Recognition of a virion associated protein by an antibody Fv

The surface that this antibody fragment covers on the virion associated protein is built mostly from strands. It combines a hydrophobic stretch near the amino terminus, a patch of small and polar side chains, and a basic region near the carboxyl terminus.

Target sequence: MLGIFMKRPVDQLDYDIDFSRWLADGDTIASATAAVQPPESMVSAAEVITQPETVKVWLVDGVSGKTASIIVTATTAQRRVKQVEFQLRVRD

Starting Fv: VH: EVQLVQSGAEVKKPGESLKISCKGSGYTFTDNQIGWVRQMPGKGLEWMGDIDPEKSDAYYSEKFKVQVTISADKSISTAYLQWSSLKASDTAMYYCARRDLWGSFRFDYWGQGTLVTVSS VL: DIVMTQTPLSLSVTPGQPASISCRSSQSLVLWNGTIFLHWYLQKPGQSPQLLIYEASNRFEGVPDRFSGSGSGTDFTLKISRVEAEDVGVYYCMQSLEDPETFGQGTKVEIK

In silico complex, binder last:
């Protein structure tokens, strides 16, 4: 699950997280949030979009050279919670 | 098994151009970035830049940004390091190395190195 | 830039004896998720560097268990419990946390 992805400071890019293998039969994603750490990276989660089995996170901005952790928390219709995490290297 | 095989040693004069290569095998080439690392004679290791062969995106250390061009041809699983005009100070060993994109961005496998000698 | 400082720069070791190499970074190498962006490489004479230890304490595939790494934050240590002839070379620590990624100066290990 954890990986490191690249983003130039000016890029506005979407990242899809697939929860289908974890979801119980008949369960779907009801909501999701995204947190970015540390704030000094200046990366922002501009939009978080949920679909029945996936979450899309739009990431914007960032200081060149910095690494951020992107923490996505999904809550299902059956009230299960899963947190996943990936890393973003901002480079130019 | 993962292998990175670099082109052979080069002896050049100042002002000449040069393009050296790094061919990856034993993995899906576009799944990983390739970094270039310089080692000047008797000195340590310096990161020069990376190439993302899937997107053709090159990223440079500021020290090397105007001195070299980094590129890749994903159809033949090959990364390149290129100079338009060599200087005597470019004499060094040049390594390519593969990035592990799972976790910490470490170099996991290295090429054998390409010795570049620039002398008048 | 993150400065990586290794000590000692040179080490002569009797075969079978332990060796210890220190690496200090000018900034913490720990990301907020706990991942440590510090790695150790060995460059044997006439060879390219090879990964020994990643994320401060994890041995890479094929690396003998006499190699161990420890540390967090800004202070890191590589230990060889019993130095063998094949361990001769230059050891580098490296940070991969932010650009420009940087290496320590290297520690040359020799057999006495």
């Amino acid at each position: 699950m954890l990986g490191i992805f690249m983003k130039r400071p000016v890029d506005q890019l979407d990242y899809d997280i697939d929860f289908s293998r974890w979801l119980a039969d008949g369960d779907t994603i009801a909501s999701a949030t995204a947190a970015v750490q540390p704030p000094e990276s200046m990366v922002s989660a501009a939009e978080v979009i949920t679909q029945p089995e996936t979450v899309k996170v739009w990431l914007v901005d960032g200081v060149s050279g910095k690494t951020a952790s992107i923490i996505v928390t999904a809550t299902t219709a059956q009230r299960r919670v899963k947190q996943v995490e990936f890393q973003l290297r901002v480079r130019d | 098994e993962v292998q990175l095989v670099q082109s052979g040693a080069e002896v050049k004069k100042p002002g000449e151009s040069l393009k050296i290569s790094c061919k990856g095998s034993g993995y899906t080439f576009t799944d990983n970035q390739i970094g270039w690392v310089r080692q000047m004679p008797g000195k340590g290791l310096e990161w020069m830049g990376d190439i993302d062969p899937e997107k053709s995106d090159a990223y440079y250390s500021e020290k090397f940004k105007v001195q070299v061009t980094i590129s890749a041809d994903k159809s033949i699983s090959t990364a390149y390091l290129q100079w338009s005009s060599l200087k005597a100070s470019d004499t060094a060993m040049y390594y390519c190395a593969r990035r592990d994109l799972w976790g910490s961005f470490r170099f996991d496998y290295w090429g054998q190195g390409t010795l570049v000698t620039v002398s008048s | 830039d993150i400065v990586m400082t290794q000590t000692p720069l040179s080490l002569s070791v009797t075969p079978g004896q332990p060796a210890s190499i220190s690496c200090r970074s000018s900034q913490s190498l720990v990301l907020w998720n706990g991942t440590i962006f510090l790695h150790w490489y060995l460059q044997k004479p006439g060879q390219s560097p090879q990964l020994l230890i990643y994320e401060a304490s994890n041995r890479f595939e094929g690396v003998p268990d006499r190699f161990s790494g420890s540390g967090s934050g800004t202070d890191f240590t590589l230990k060889i419990s019993r130095v063998e002839a094949e361990d001769v070379g230059v050891y580098y620590c490296m940070q991969s946390l932010e650009d420009p990624e940087t290496f320590g100066q290297g520690t040359k290990v020799e057999i006495k």

Binder residues are marked HC (heavy chain) or LC (light chain), and unmarked residues belong to the target. Numbering runs sequentially along each chain and follows no antibody scheme. All structures and effects on binding here are computed predictions, not measurements.

At the outset, the HC loops lie over I4, M6 and R8, while the first LC loop reaches Q37, T67 and Q87. Acidic residues from both chains meet R91, and those of the LC also meet R89. Each mutant is compared with the parent sequence, the best design up to that point, and its substitutions are kept only if it ranks higher.

1. With Q to Y at HC position 33 and L to Q at HC position 101, affinity is estimated to be higher than that of the parent sequence. HC Q33 rests against M6 alone, whereas the tyrosine also covers F5 and hydrogen bonds to the M6 backbone. HC Q101 gives up packing against I4 but retains the main-chain hydrogen bond. The tyrosine plausibly suits an exposed strand offering both nonpolar and polar groups, though its share is not isolated. Both substitutions are kept.

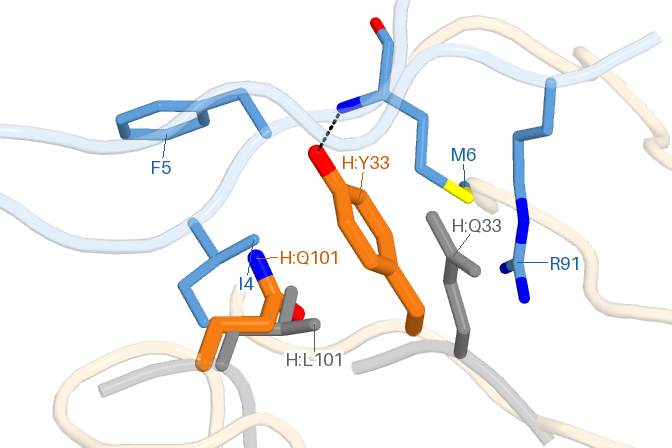
Q to Y at HC position 33 and L to Q at HC position 101, with old side chains gray, new ones orange, and target I4, F5, M6 and R91 blue. Only one of the repeated predictions is pictured each time, with dashes for its possible hydrogen bonds; the text goes by what most predictions agree on, which may be fewer bonds.

2. Introduced together, F to M at HC position 105 and E to I at LC position 101 give a severely compromised predicted affinity. HC F105 spans I4, M6 and R89, while methionine reaches only M6. Isoleucine cannot reproduce the salt bridges from LC E101 to R89 and R91. Either loss could account for the decline.

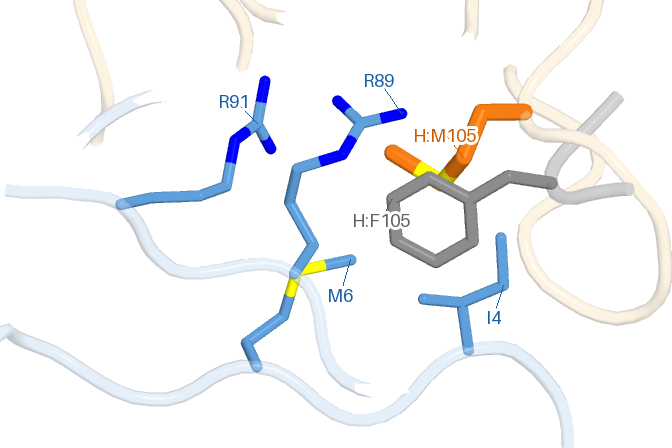
F to M at HC position 105, beside I4, M6, R89 and R91.

3. With Y to H at HC position 33 and D to S at HC position 52, the modelled hold on the target loosens greatly. Histidine stays against M6 but loses F5 and the backbone hydrogen bond. Since HC D52 only grazes the target, the shorter ring at HC position 33 is the likelier cause.

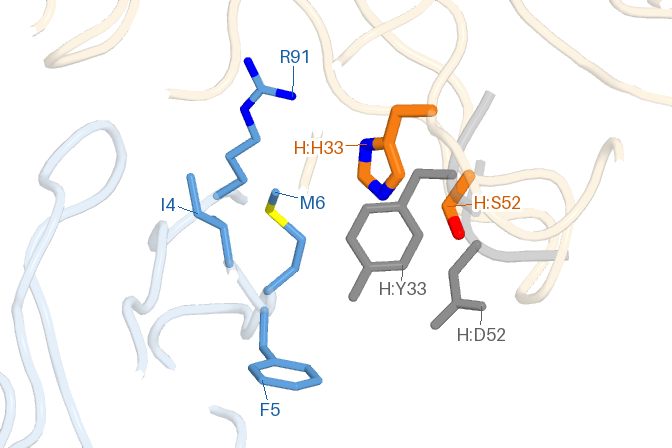
Y to H at HC position 33 and D to S at HC position 52, near F5 and M6.

4. The mutant carrying P to I at HC position 53, W to L at HC position 102 and L to F at LC position 31 is predicted to bind more avidly than the parent sequence. Where LC L31 meets Q87, phenylalanine spreads over P38, T67, A68 and S69, whose small side chains may leave room for a flat ring. HC position 53 makes no lasting contact in either form, and HC L102 surrenders most of the tryptophan's contact with M1, L2 and G3. All three substitutions are carried forward.

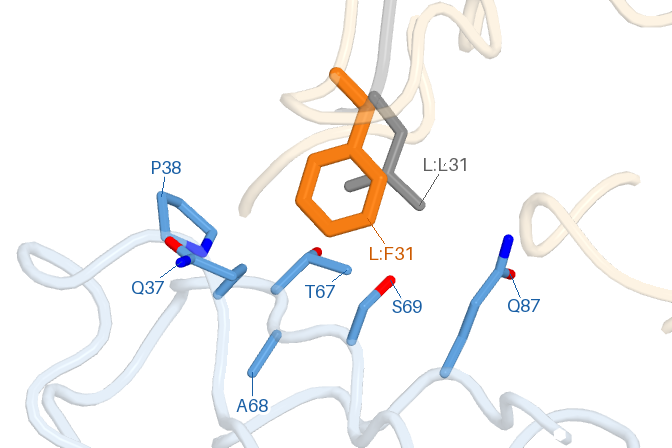
L to F at LC position 31, with P38, T67, A68, S69 and Q87.

5. Under K to D at HC position 55, Q to I at HC position 101 and F to L at LC position 31, computed binding is impaired. The leucine keeps T67 and returns to Q87, but leaves P38, A68 and S69. HC I101 lacks the amide that bonds to the I4 backbone, and HC position 55 stays clear of the target.

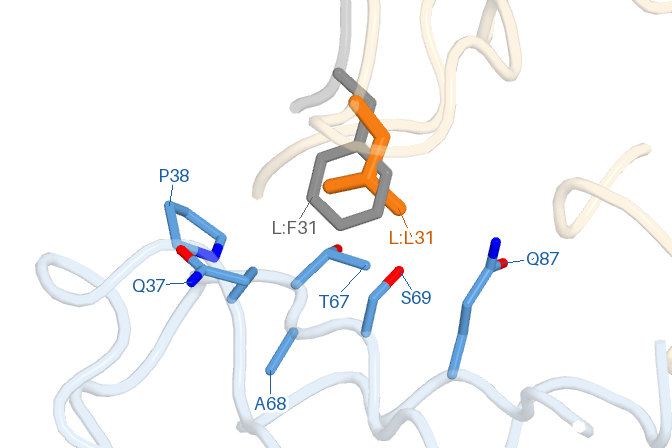
F to L at LC position 31, with P38, T67, S69 and Q87.

6. For S to R at HC position 104 with F to T at LC position 31, the predicted effect on binding is strongly unfavorable. Threonine abandons the patch under the ring and merely brushes Q87. HC R104, for all its length, only skims I4 and Q87, so it appears to offer little in return.

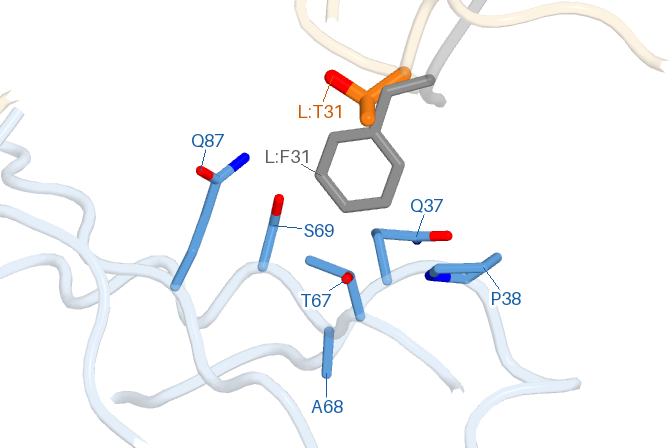
F to T at LC position 31, near P38, T67, S69 and Q87.

7. The mutant with Q to I at HC position 101 and L to G at HC position 102 has an estimated affinity close to that of the parent sequence. The hydrogen bonds from HC position 101 to I4 disappear, while HC position 102 remains at the fringe of M1. Neither side chain seems essential here. The parent sequence is retained.

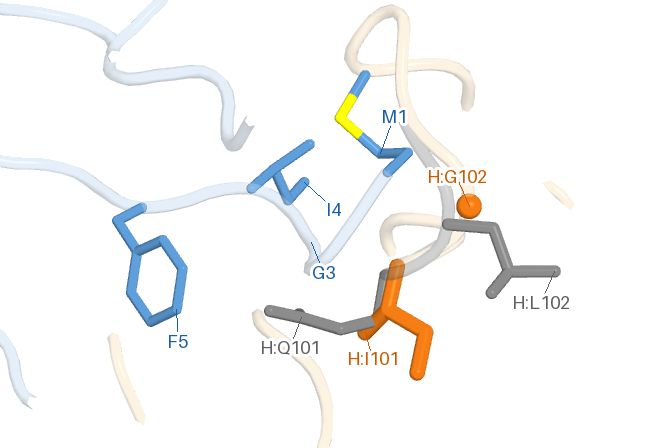
Q to I at HC position 101 and L to G at HC position 102, beside M1, G3 and I4.

8. Combining L to Q at HC position 102, F to L at HC position 105 and E to Y at LC position 101 gives a greatly reduced predicted affinity. The mutant cannot be placed reliably on the target, so its contacts are unknown. It lacks both the ring that covers I4, M6 and R89 and the carboxylate that pairs with R89 and R91, which may explain the result.

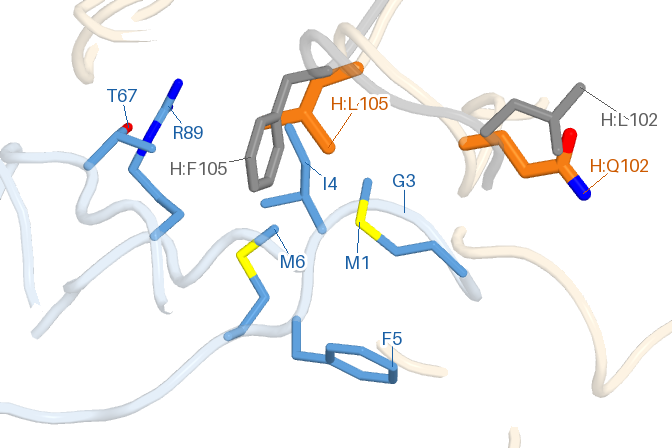
F to L at HC position 105 and L to Q at HC position 102, with M1, I4, M6 and R89.

9. With F to P at LC position 31 and S to R at LC position 96, the binder's hold is expected to loosen sharply. Proline retains only a glancing contact with P38. LC R96 gains a hydrogen bond to Q87 but brings positive charge close to R89, so repulsion may compound the lost packing.

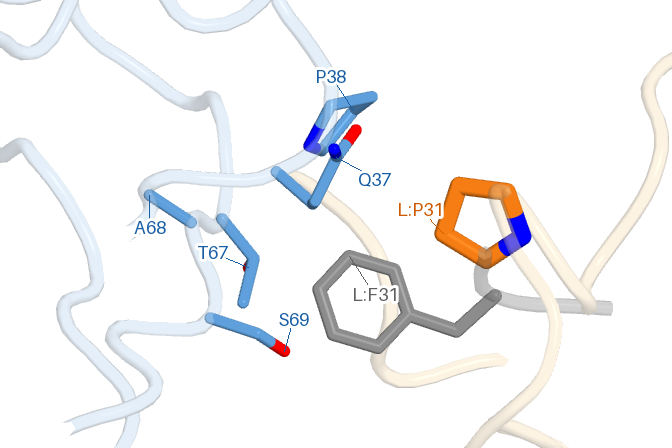
F to P at LC position 31, with P38, T67, A68 and S69.

10. The mutant bearing D to E at LC position 99 and E to D at LC position 101 is predicted to bind far less avidly than the parent sequence. Each original acid pairs with both R89 and R91. Afterward, LC E99 pairs only with R91 and LC D101 only with R89, and HC D50 loses its salt bridge to R91. Net charge is unchanged, which suggests that the network depends on the reach of each carboxylate.

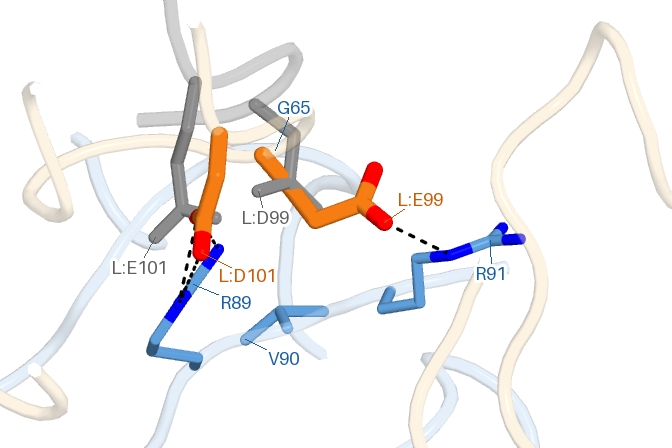
D to E at LC position 99 and E to D at LC position 101, with G65, R89 and R91.

11. Under Y to M at HC position 33, Q to G at HC position 101 and F to L at LC position 31, modelled binding is impaired. Methionine lies along I4, F5 and M6, so that strand remains covered. Glycine loses the hydrogen bonds to I4, and leucine keeps P38 and S69 but not T67 or A68. The cost cannot be assigned to any one change.

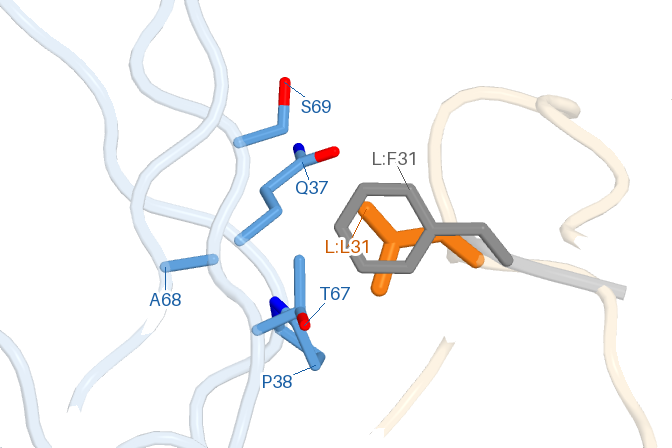
F to L at LC position 31, beside P38, T67, A68 and S69.

12. For Y to K at HC position 59, R to E at HC position 99 and D to T at LC position 99, the computed effect is strongly unfavorable. No dependable bound structure emerges. In the parent sequence, HC Y59 lies against M6, R8, R91 and D92, and LC D99 pairs with R89 and R91. Removing that acid and placing lysine among arginines may outweigh any relief of repulsion between HC R99 and R91.

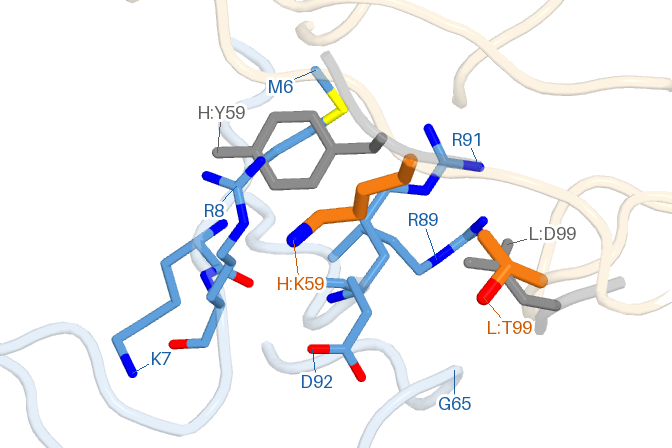
Y to K at HC position 59 and D to T at LC position 99, overlaid on the parent's pose near M6, R8, R89 and R91.

13. With I to S at LC position 36 and F to W at LC position 37, estimated affinity is higher than that of the parent sequence. LC F37 scarcely reaches Q87, whereas the larger indole settles against both T67 and Q87. LC position 36 has no stable contact before or after, so the added packing is the more evident explanation, although an effect on loop shape is possible. Both substitutions are kept.

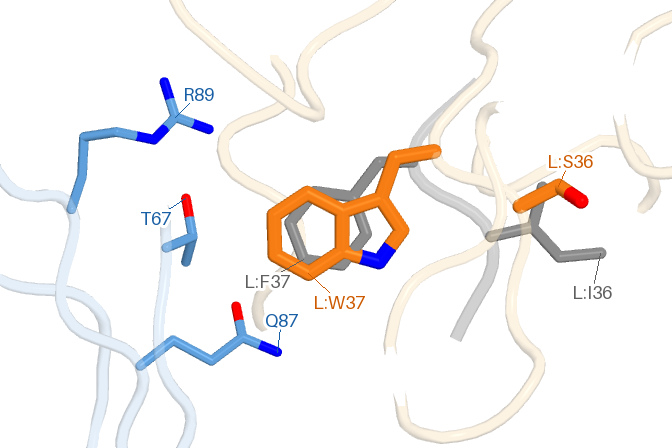
F to W at LC position 37 and I to S at LC position 36, with T67, Q87 and R89.

14. Introducing Q to L at HC position 101 and F to L at LC position 31 gives a severely compromised predicted affinity. Local contacts explain little: LC L31 keeps T67 and S69 and adds Q87, and HC L101 bonds to I4 through its main chain. Elsewhere, HC Y33 loses F5 and its hydrogen bond to M6, hinting at a wider shift in the interface.

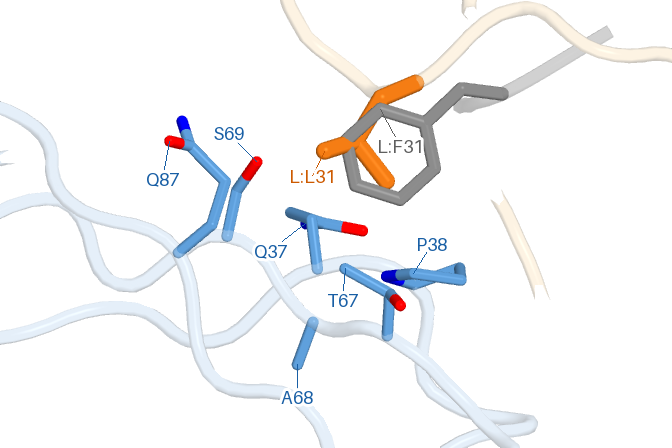
F to L at LC position 31, near T67, S69 and Q87.

15. With F to M at LC position 31 and L to I at LC position 97, the modelled hold loosens. Methionine keeps T67 but loses S69, and HC Y33 again loses F5 and its bond to M6. A backbone hydrogen bond gained between LC I97 and T67 apparently does not compensate.

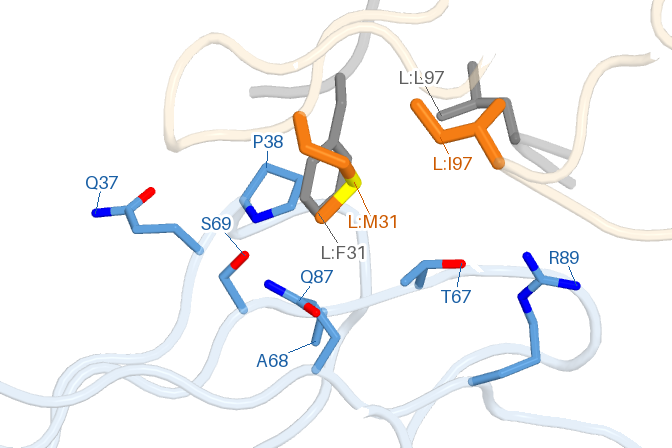
F to M at LC position 31 and L to I at LC position 97, with T67, S69 and R89.

16. The mutant with Y to I at HC position 59 and L to V at HC position 102 is expected to bind less avidly than the parent sequence. Isoleucine still meets M6, R8 and R91, but loses K7 and the tyrosine's hydrogen bond to the M6 backbone. HC position 102 remains marginal, making the missing tyrosine the more probable cause.

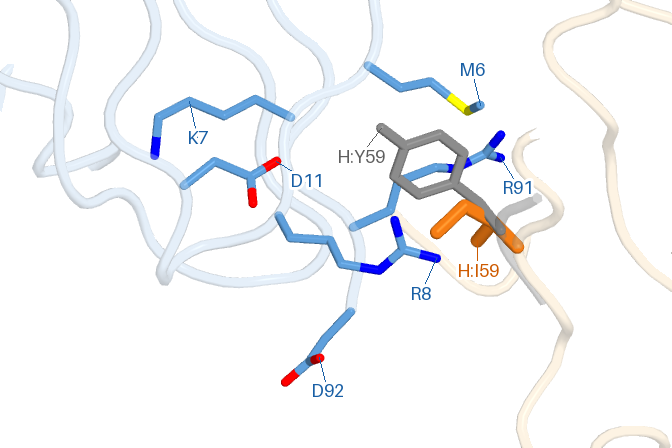
Y to I at HC position 59, with M6, K7, R8 and R91.

17. Under Y to Q at HC position 33 and E to T at LC position 101, predicted binding is impaired. Glutamine stays against M6 and hydrogen bonds to R91, but gives up I4, F5 and the bond to the M6 backbone. Threonine, short and neutral, forfeits the salt bridges to R89 and R91.

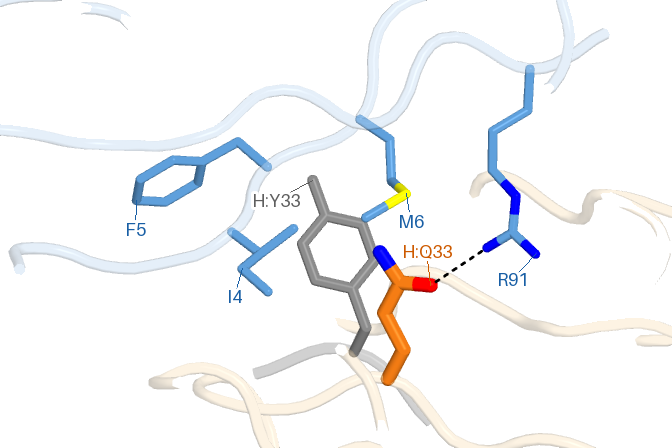
Y to Q at HC position 33, with I4, F5, M6 and R91.

18. For Y to H at HC position 59 with F to W at HC position 105, the computed effect on binding is about neutral. Histidine keeps M6, R8 and R91, and bonds to the backbone of R91 in place of M6. Tryptophan keeps I4, M6 and R89, trading T67 and Q87 for F5 and R91. Both sites may accept another ring, or their effects may cancel. The parent sequence stands.

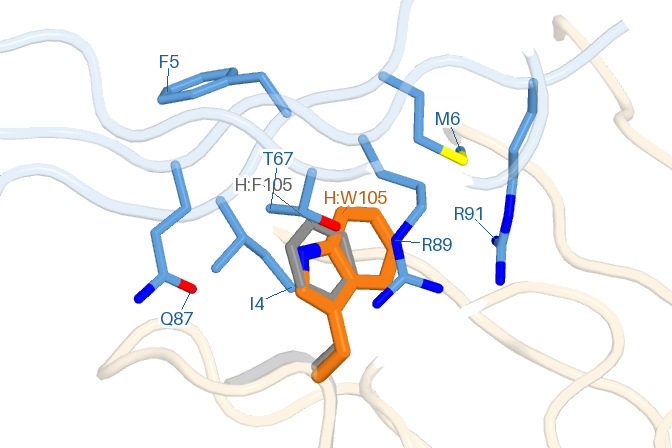
F to W at HC position 105, with I4, F5, M6, R89 and R91.

The best design is mutant 13, which has a confidently modelled interface and is predicted to bind far better than the starting Fv. It has accumulated HC Y33, HC I53, HC Q101, HC L102, LC F31, LC S36 and LC W37.

Final Fv: VH: EVQLVQSGAEVKKPGESLKISCKGSGYTFTDNYIGWVRQMPGKGLEWMGDIDIEKSDAYYSEKFKVQVTISADKSISTAYLQWSSLKASDTAMYYCARRDQLGSFRFDYWGQGTLVTVSS VL: DIVMTQTPLSLSVTPGQPASISCRSSQSLVFWNGTSWLHWYLQKPGQSPQLLIYEASNRFEGVPDRFSGSGSGTDFTLKISRVEAEDVGVYYCMQSLEDPETFGQGTKVEIK

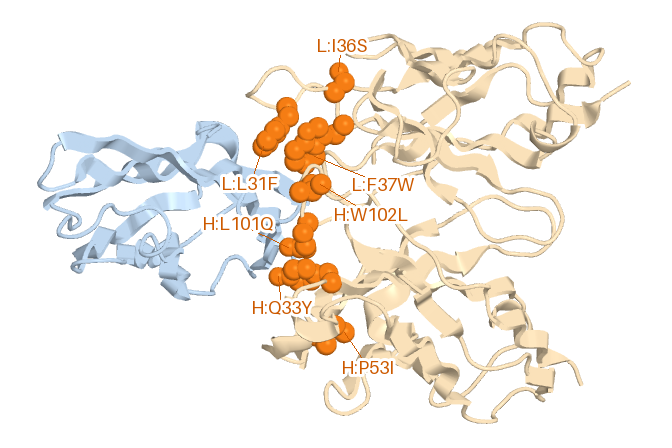
The final complex, with the target pale blue, the binder pale orange, and side chains that differ from the start as orange spheres.

Because every mutant combines substitutions, the preferences of single positions are inferences. Along the strand from I4 to K7, the predictions favor aromatic side chains: HC Y33 and HC Y59, which both pack and bond to the backbone, and HC F105. Histidine at HC position 59 and tryptophan at HC position 105 are tolerated as a pair. Over T67, S69 and Q87, they favor the broad rings of LC F31 and LC W37. At R89 and R91, they favor acids of the appropriate length, LC D99 and LC E101, supported by HC D50. HC positions 101 and 102 appear more permissive.

The predictions argue against replacing these rings with nonaromatic side chains, neutralizing or exchanging the LC acids, and adding positive charge beside the target's arginines.